The binder covered a largely helical surface of the TerB family tellurite resistance protein from Crocinitomicaceae, where aliphatic side chains and tyrosines lay beside an aspartate and a loop bearing a phenylalanine. All structures and binding effects described here were computed, and none was measured.

Target sequence: MSEVKTDWSKKEFKAYLMMYAANANFFESEGEKDLIHEIVSDKTYKAIHREFDKDNDYQSIQKILHNIDKFGYDKEDLEKLIKDIQELFNADGNVDTLENNMLLALKHLLK

Starting minibinder, 82 residues: DAEERFRRLLESARQRLEALAPPAGSRRAPRIFEYELFKFEAFFDQLLEERRNGRISPREFERRVRRAARWFREFLRAAERD

The predicted pose of the binder on its target:
């Protein structure tokens, strides 16, 4: 089984992860876009978004897990990432049950 | 009917993913499979509840289930090719 590798910085990885989480309910809001744009430049945002759009879920998850290992995220780092995703979901003032289910799923994946 | 087809897809997917032979010592593929199954099972259960409560119409339910099934099938094909 081929190992997926990326050459992302931590900021680029975080932007990708936020995009992946935001699309779990199949719709990205303007508030969510604004939060992601605060992490990276407009040029970088567009490049990461193009890569995300071409990836299927299997590829996306492999890239996410690769970067978690690459950057050595410990338990506290992972809790911070989950908290940042929760704040992303709160960007439009509504967190629905599908978003909560996504948060639970991500907690299982990233531990 | 979309509900029954999706139930069959989830059951078939569990069997297909369990039949995949992960590389020796690999823990990544089983984690990915567990995550994906959990995500789509939770998604499906939530949609059923929302249809039962009248929060979404039967037409909207079918639309969302069909979209999810397409994405899930794409995941399965990618996993089986890898």
């Amino acid at each position: 089984m081929s190992e997926v590798k990326t050459d992302w910085s931590k900021k680029e990885f975080k932007a990708y992860l936020m995009m992946y989480a935001a699309n779990a309910n199949f719709f990205e809001s303007e508030g969510e876009k604004d939060l992601i744009h605060e992490i990276v430049s407009d040029k970088t945002y567009k490049a990461i978004h193009r890569e995300f759009d071409k990836d299927n879920d299997y590829q996306s998850i492999q890239k996410i897990l690769h970067n978690i290992d690459k950057f050595g995220y410990d338990k506290e780092d992972l809790e911070k990432l989950i908290k940042d995703i929760q704040e992303l979901f709160n960007a439009d003032g509504n967190v629905d049950t599908l978003e909560n289910n996504m948060l639970l799923a991500l907690k299982h994946l990233l531990k | 009917d979309a509900e029954e087809r999706f139930r069959r897809l989830l059951e078939s997917a569990r069997q297909r993913l369990e039949a995949l032979a992960p590389p020796a010592g690999s823990r990544r593929a089983p984690r990915i499979f567990e995550y994906e199954l959990f995500k789509f099972e939770a998604f499906f259960d939530q949609l059923l509840e929302e249809r039962r409560n009248g929060r979404i119409s039967p037409r909207e339910f079918e639309r969302r289930v069909r979209r999810a099934a397409r994405w899930f099938r794409e995941f399965l094909r990618a996993a089986e090719r890898d």

The binder's second helix supplied most of the starting interface, while its third helix lay against target Phe26, Asp57 and Tyr58. In each round, a script altered the incumbent, meaning the best design so far, and the result was compared with it.

Round 1 made Y35W in the second helix, where binder Tyr35 had hydrogen-bonded to target Tyr20 and rested against Ile61, Ala105 and Leu109. The substitution was predicted to be unfavorable for binding. Tryptophan reached further hydrophobic target residues, including Ile64, Met102 and Leu106, but lost the bond to Tyr20. The larger ring apparently did not compensate for the missing hydroxyl.

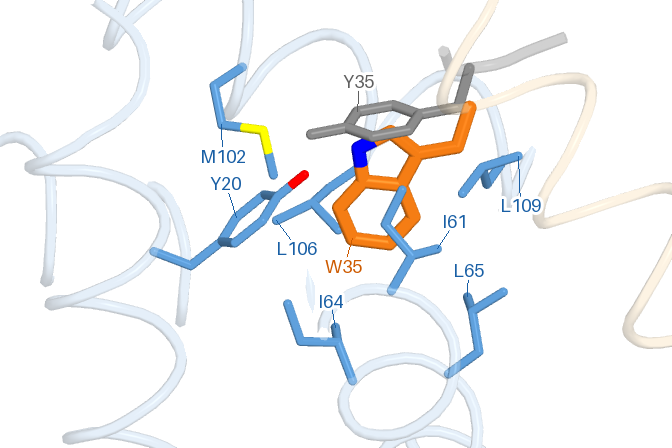
Y35W, with the old side chain gray, the new one orange, and target residues including Tyr20, Ile61 and Leu109 blue. The close-ups each come from a single predicted structure, whose polar contacts are dashed; the text goes by what most predictions agree on, which may be fewer bonds.

Round 2 tried E36D, shortening a second-helix glutamate that lay against target Asp57 despite their shared negative charge. Modeling suggested that the binder lost much of its affinity. No reliable bound arrangement emerged, so there were no contacts to explain the loss.

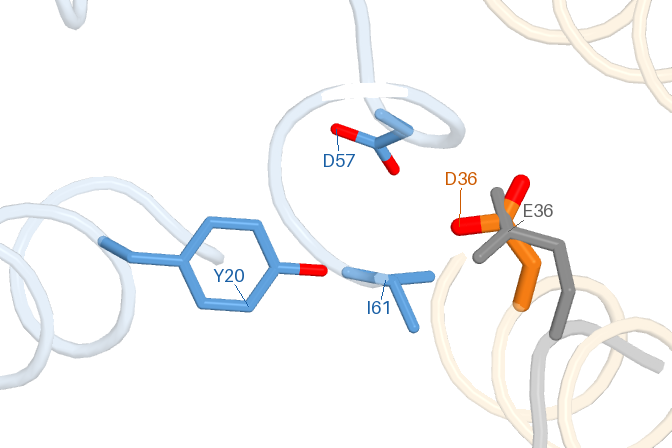
E36D beside target Tyr20, Asp57 and Ile61.

Round 3 removed that same charge next to target Asp57 with E36S. The main finding was that it weakened the predicted interaction. Serine hydrogen-bonded to Asp57, but binder Arg28 lost its salt bridge to target Asp69. Glutamate's fit may have been worth more than relief from repulsion.

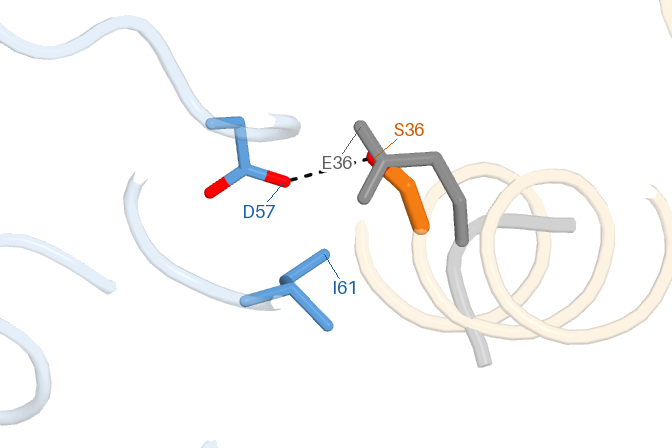
E36S with target Asp57 and Ile61.

Round 4 introduced F38L in the second helix, where the ring had touched target Leu104 and Ala105. Following this substitution, the binder was expected to bind about as tightly as the incumbent, which stayed in place. Leucine only grazed Ala105, but binder Arg31 and Glu34 picked up target His108, perhaps offsetting the loss.

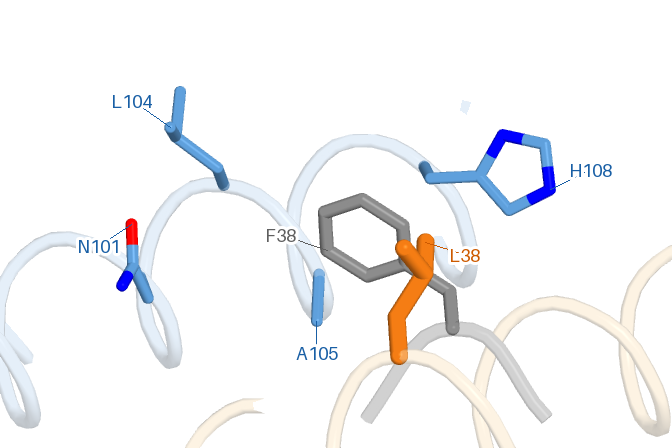
F38L near target Leu104, Ala105 and His108.

Round 5 made Q46G, removing a second-helix side chain that had rested on target Thr97 and Leu98. The substitution was computed to be strongly favorable for binding and was carried forward. Glycine hardly met the target, but the backbone of binder Ala42 gained a hydrogen bond to target Asn101. Losing bulk probably let the helix settle closer, outweighing glycine's usual cost to helix stability.

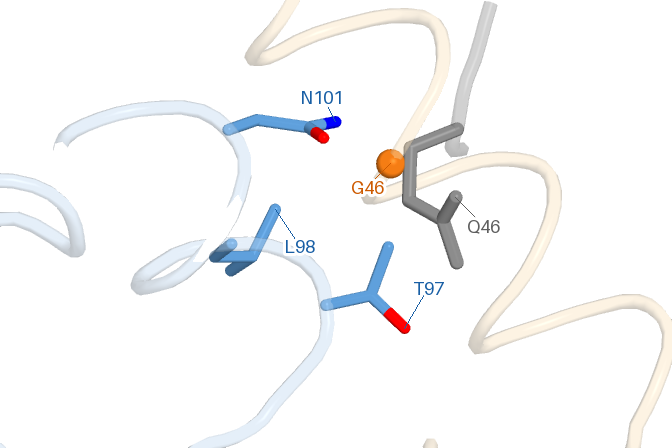
Q46G opposite target Thr97, Leu98 and Asn101.

Round 6 tested D82E at the binder's C-terminus, where the incumbent's aspartate hydrogen-bonded to target Ser2 and Tyr58. Modeling suggested that the binder lost affinity. Glutamate still touched Tyr58 but made none of those bonds, likely because the extra methylene carried its carboxylate out of position.

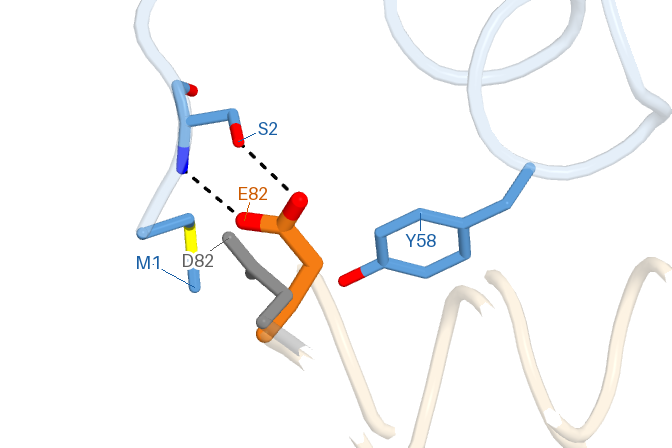
D82E with target Met1, Ser2 and Tyr58.

Round 7 used F38E to put a charge where phenylalanine had contacted target Leu104 and Ala105. The point to note was a weaker modeled interaction. Glutamate kept Ala105 and hydrogen-bonded to target His108, but left Leu104. That bond may not have repaid the cost of drawing a carboxylate out of water onto a nonpolar patch.

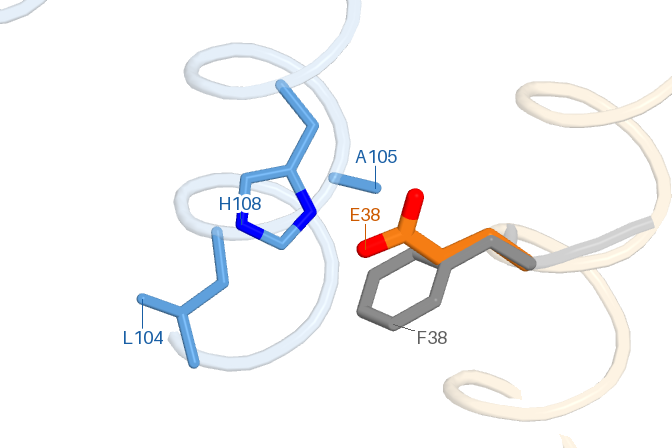
F38E beside target Leu104, Ala105 and His108.

Round 8 placed an aromatic ring at the glutamate adjoining target Asp57, through E36Y. Afterward, the binder was expected to bind far less tightly. Tyrosine hydrogen-bonded to Asp57, while binder Arg67 lost its bond to the backbone of target Phe26 and binder Ala68 lost contact with that residue. The ring may have shifted how the third helix sat.

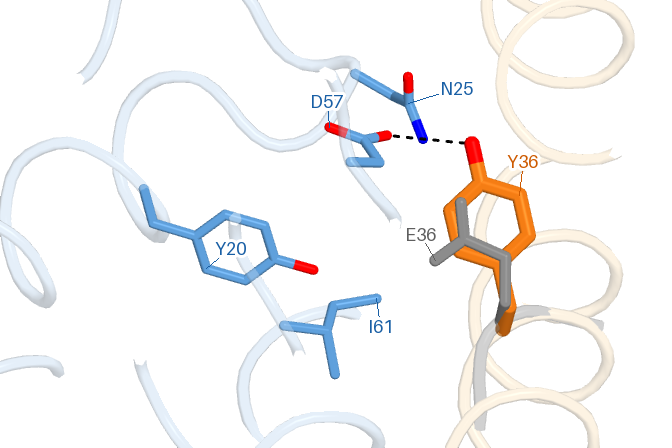
E36Y among target Tyr20, Asn25, Asp57 and Ile61.

Round 9 made A42L in the second helix, where alanine had touched only target Asn101. The substitution was predicted to be favorable for binding and joined Q46G in the incumbent. Leucine preserved the backbone bond to Asn101 and extended onto target Leu104 and Ala105, plausibly filling vacant hydrophobic space. Binder Trp71 also gained a hydrogen bond to target Asp57.

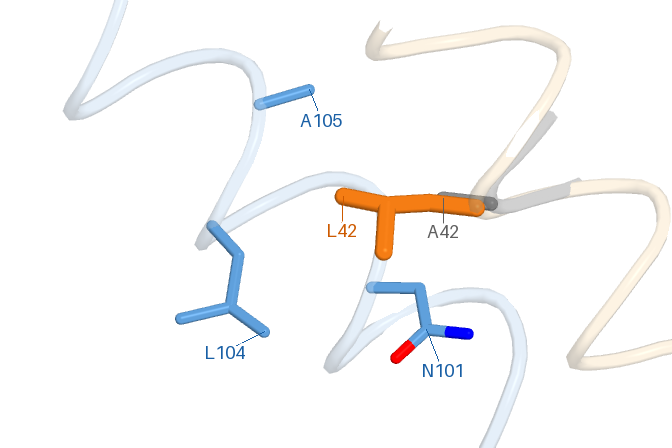
A42L with target Asn101, Leu104 and Ala105.

Round 10 tried F75L in the third helix, where the ring had spanned target Asp57 and Tyr58. Modeling suggested a large loss of affinity. Leucine reached only Tyr58, and the bond from binder Trp71 to Asp57 disappeared. The broad, flat ring probably covered this spot in a way that a smaller, branched side chain could not.

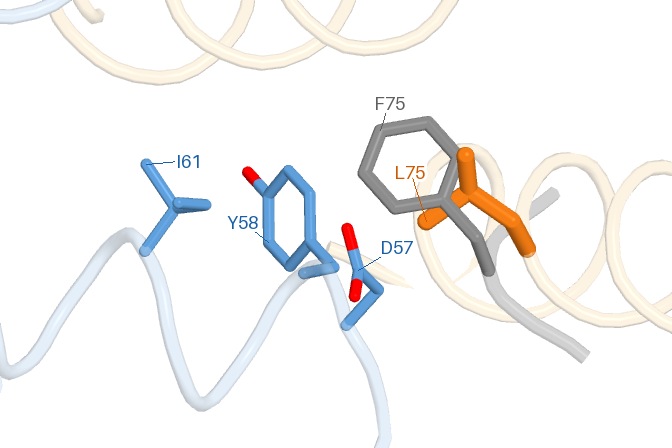
F75L near target Asp57, Tyr58 and Ile61.

Round 11 restored a side chain with G46V, where glycine had just skimmed target Thr97, Leu98 and Asn101. The key result was a greatly weakened predicted interaction. Valine contacted Thr97 and Leu98, but binder Leu42 lost target Ala105 and binder Leu47 lost target Leu98. Like the original glutamine, valine seemed to prop the helix away.

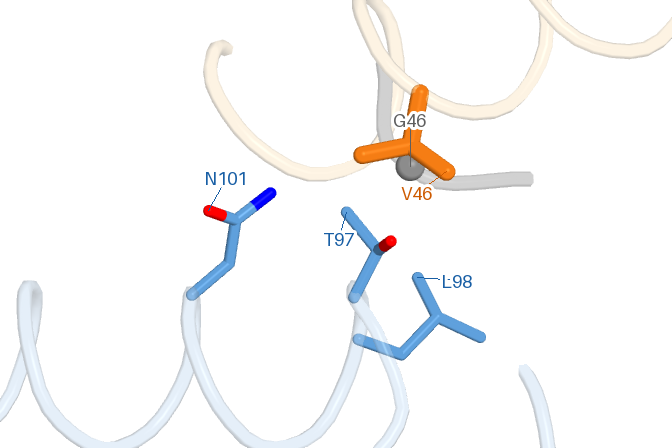
G46V opposite target Thr97, Leu98 and Asn101.

Round 12 tested E50H, late in the second helix, where glutamate had hydrogen-bonded to target Thr97. Following the change, the binder was predicted to bind about as tightly as the incumbent, which was retained. Histidine lay against target Asp96 and Leu98, and binder Arg55 formed a salt bridge with Asp96, apparently an even trade for the lost bond.

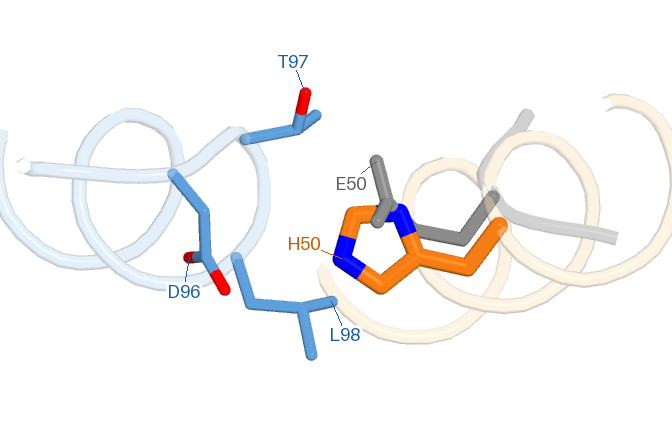
E50H beside target Asp96, Thr97 and Leu98.

Round 13 introduced I32Q, early in the second helix, where isoleucine had nestled among target Tyr58, Ile61, Gln62 and Leu65. The substitution was computed to be unfavorable for binding. Glutamine bonded to the backbone of Tyr58 and kept Ile61, but gave up Gln62 and Leu65. This mostly nonpolar site likely suited a hydrocarbon better than an amide.

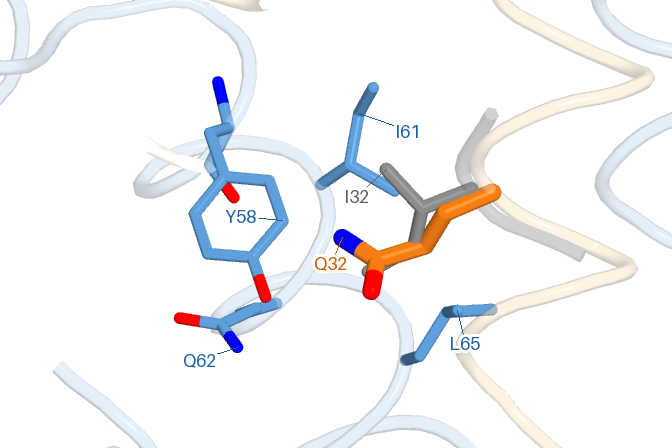
I32Q among target Tyr58, Ile61, Gln62 and Leu65.

Round 14 combined Y35F and R64K. Binder Tyr35 had bonded to target Tyr20, while Arg64, in the binder's third helix, had merely brushed target Leu98. Modeling suggested that affinity fell sharply with the pair. Phenylalanine kept the ring contacts without the hydrogen bond, and lysine grazed target Phe26. The missing hydroxyl was a plausible contributor, but this round alone could not separate the substitutions.

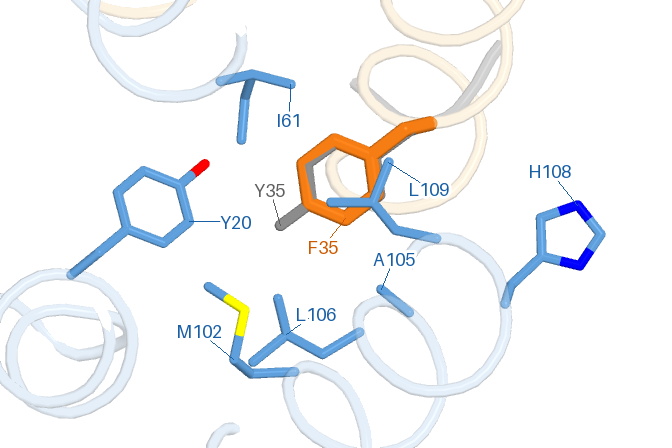
Y35F with target residues including Tyr20, Ile61, Ala105 and Leu109.

Round 15 returned to the glutamate lying against target Asp57, with E36H. What stood out was a much weaker computed interaction. Histidine bonded to Asp57 and touched target Ile61, yet binder Arg31, Leu47 and Ala68 lost contacts with target Lys111, Leu98 and Phe26, respectively. A local gain seemed to come at the expense of the wider fit.

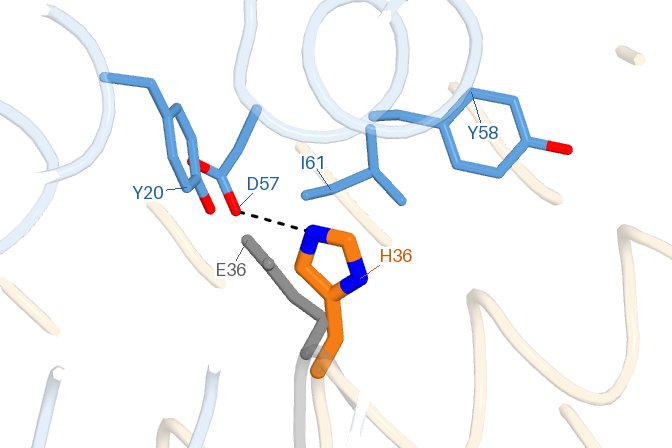
E36H near target Tyr20, Asp57, Tyr58 and Ile61.

Round 16 paired E36M with E50Q, neutralizing glutamates that had met target Asp57 and Thr97, respectively. With both in place, the binder was expected to bind far less tightly. Methionine lay against target Asp57 and Ile61, while glutamine traded the Thr97 hydrogen bond for contact with target Leu98. Either could have contributed, although the loss matched the other results at binder position 36.

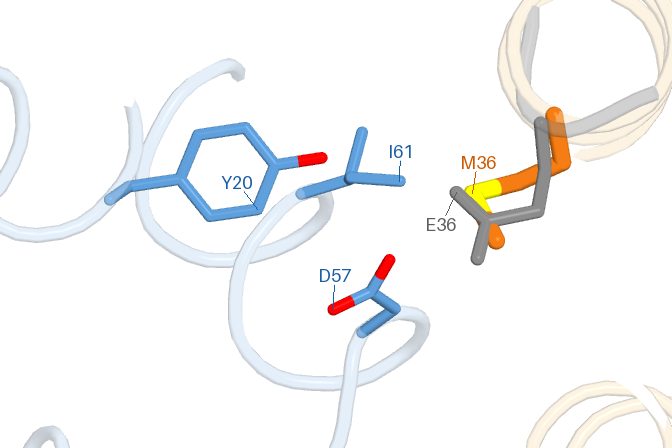
E36M beside target Tyr20, Asp57 and Ile61.

Round 17 made Y35F alone, at the tyrosine that bonded to target Tyr20 amid Ile61, Ala105, Leu106 and Leu109. The substitution was predicted to be unfavorable for binding. The ring contacts survived but the bond did not, pointing to a useful role for the hydroxyl, and binder Trp71 also lost target Asp57. The steeper drop in round 14 suggested that R64K had added a cost there.

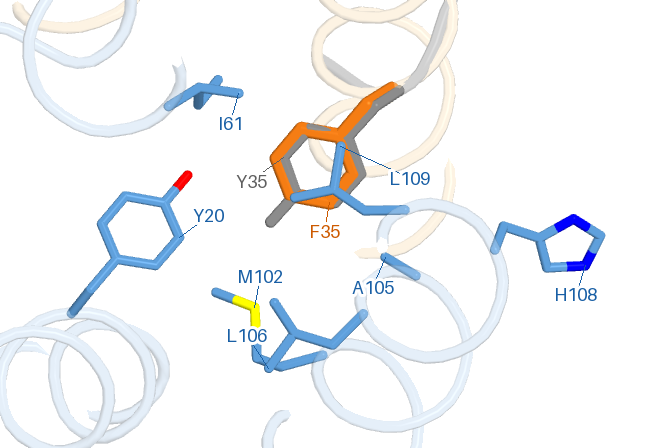
Y35F among target Tyr20, Ile61, Ala105, Leu106 and Leu109.

Round 18 combined F44W and R67L. Binder Phe44, in the second helix, had no persistent target contact, while Arg67, in the third, had touched target Phe26 and bonded to its backbone. Modeling suggested that the binder gained affinity, and both substitutions were kept. Tryptophan likewise made no lasting contact, and leucine stayed against Phe26 without the bond. Binder Phe40, Glu34 and Glu36 gained contacts with target Phe26, His108 and Ile61, respectively, though some contacts elsewhere lapsed. A more hydrophobic setting for Phe26 may have helped, but neither substitution could be credited alone.

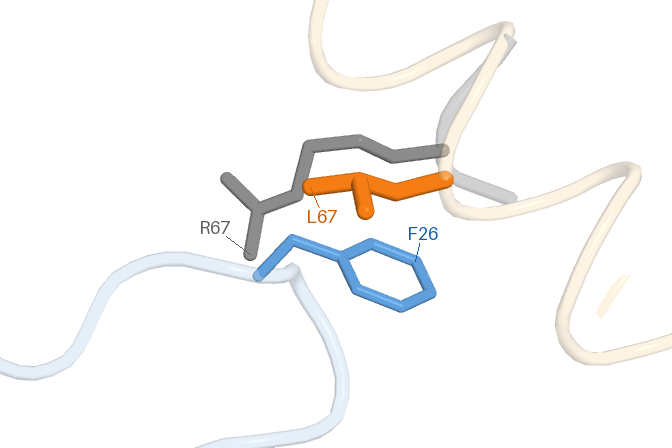
R67L with target Phe26.

The best design overall carried A42L, F44W, Q46G and R67L. It was predicted to bind far better than the starting design, and its interface was modeled with confidence.

Final sequence: DAEERFRRLLESARQRLEALAPPAGSRRAPRIFEYELFKFELFWDGLLEERRNGRISPREFERRVRLAARWFREFLRAAERD

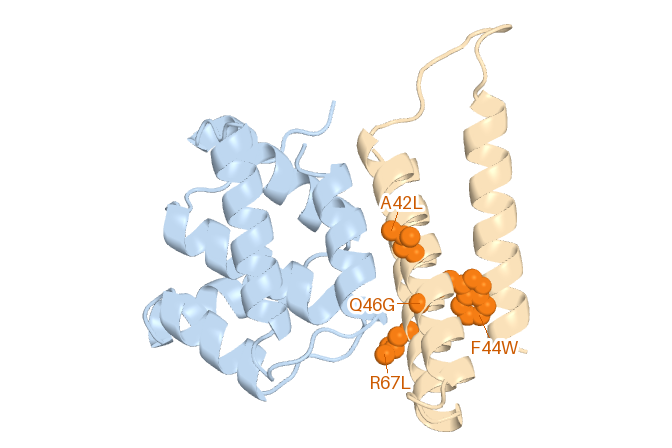
The final complex, with the target pale blue, the binder pale orange, and side chains that differ from the start as orange spheres.

Taken together, the predictions favored a second helix that laid hydrophobic side chains along the target: binder Ile32 against target Ile61 and Leu65, binder Leu42 against target Leu104 and Ala105, and binder Tyr35 with its hydroxyl bonded to target Tyr20. They favored glycine at binder position 46, apparently for close approach. Beyond that helix, they preferred the ring of binder Phe75 across target Asp57 and Tyr58, and the short binder Asp82 bonded to target Ser2 and Tyr58. Binder Leu67 beside target Phe26 was supported only together with binder Trp44. Binder position 38 tolerated leucine, and position 50 histidine.

The changes to avoid in the binder, by these predictions, were added bulk at 46, a polar amide at 32, a negative charge at 38, loss of the hydroxyl at 35 or the ring at 75, and a longer acid at 82. They also favored leaving binder Glu36 alone despite the like charge of target Asp57, since every replacement tried fared worse, even those that hydrogen-bonded to that aspartate.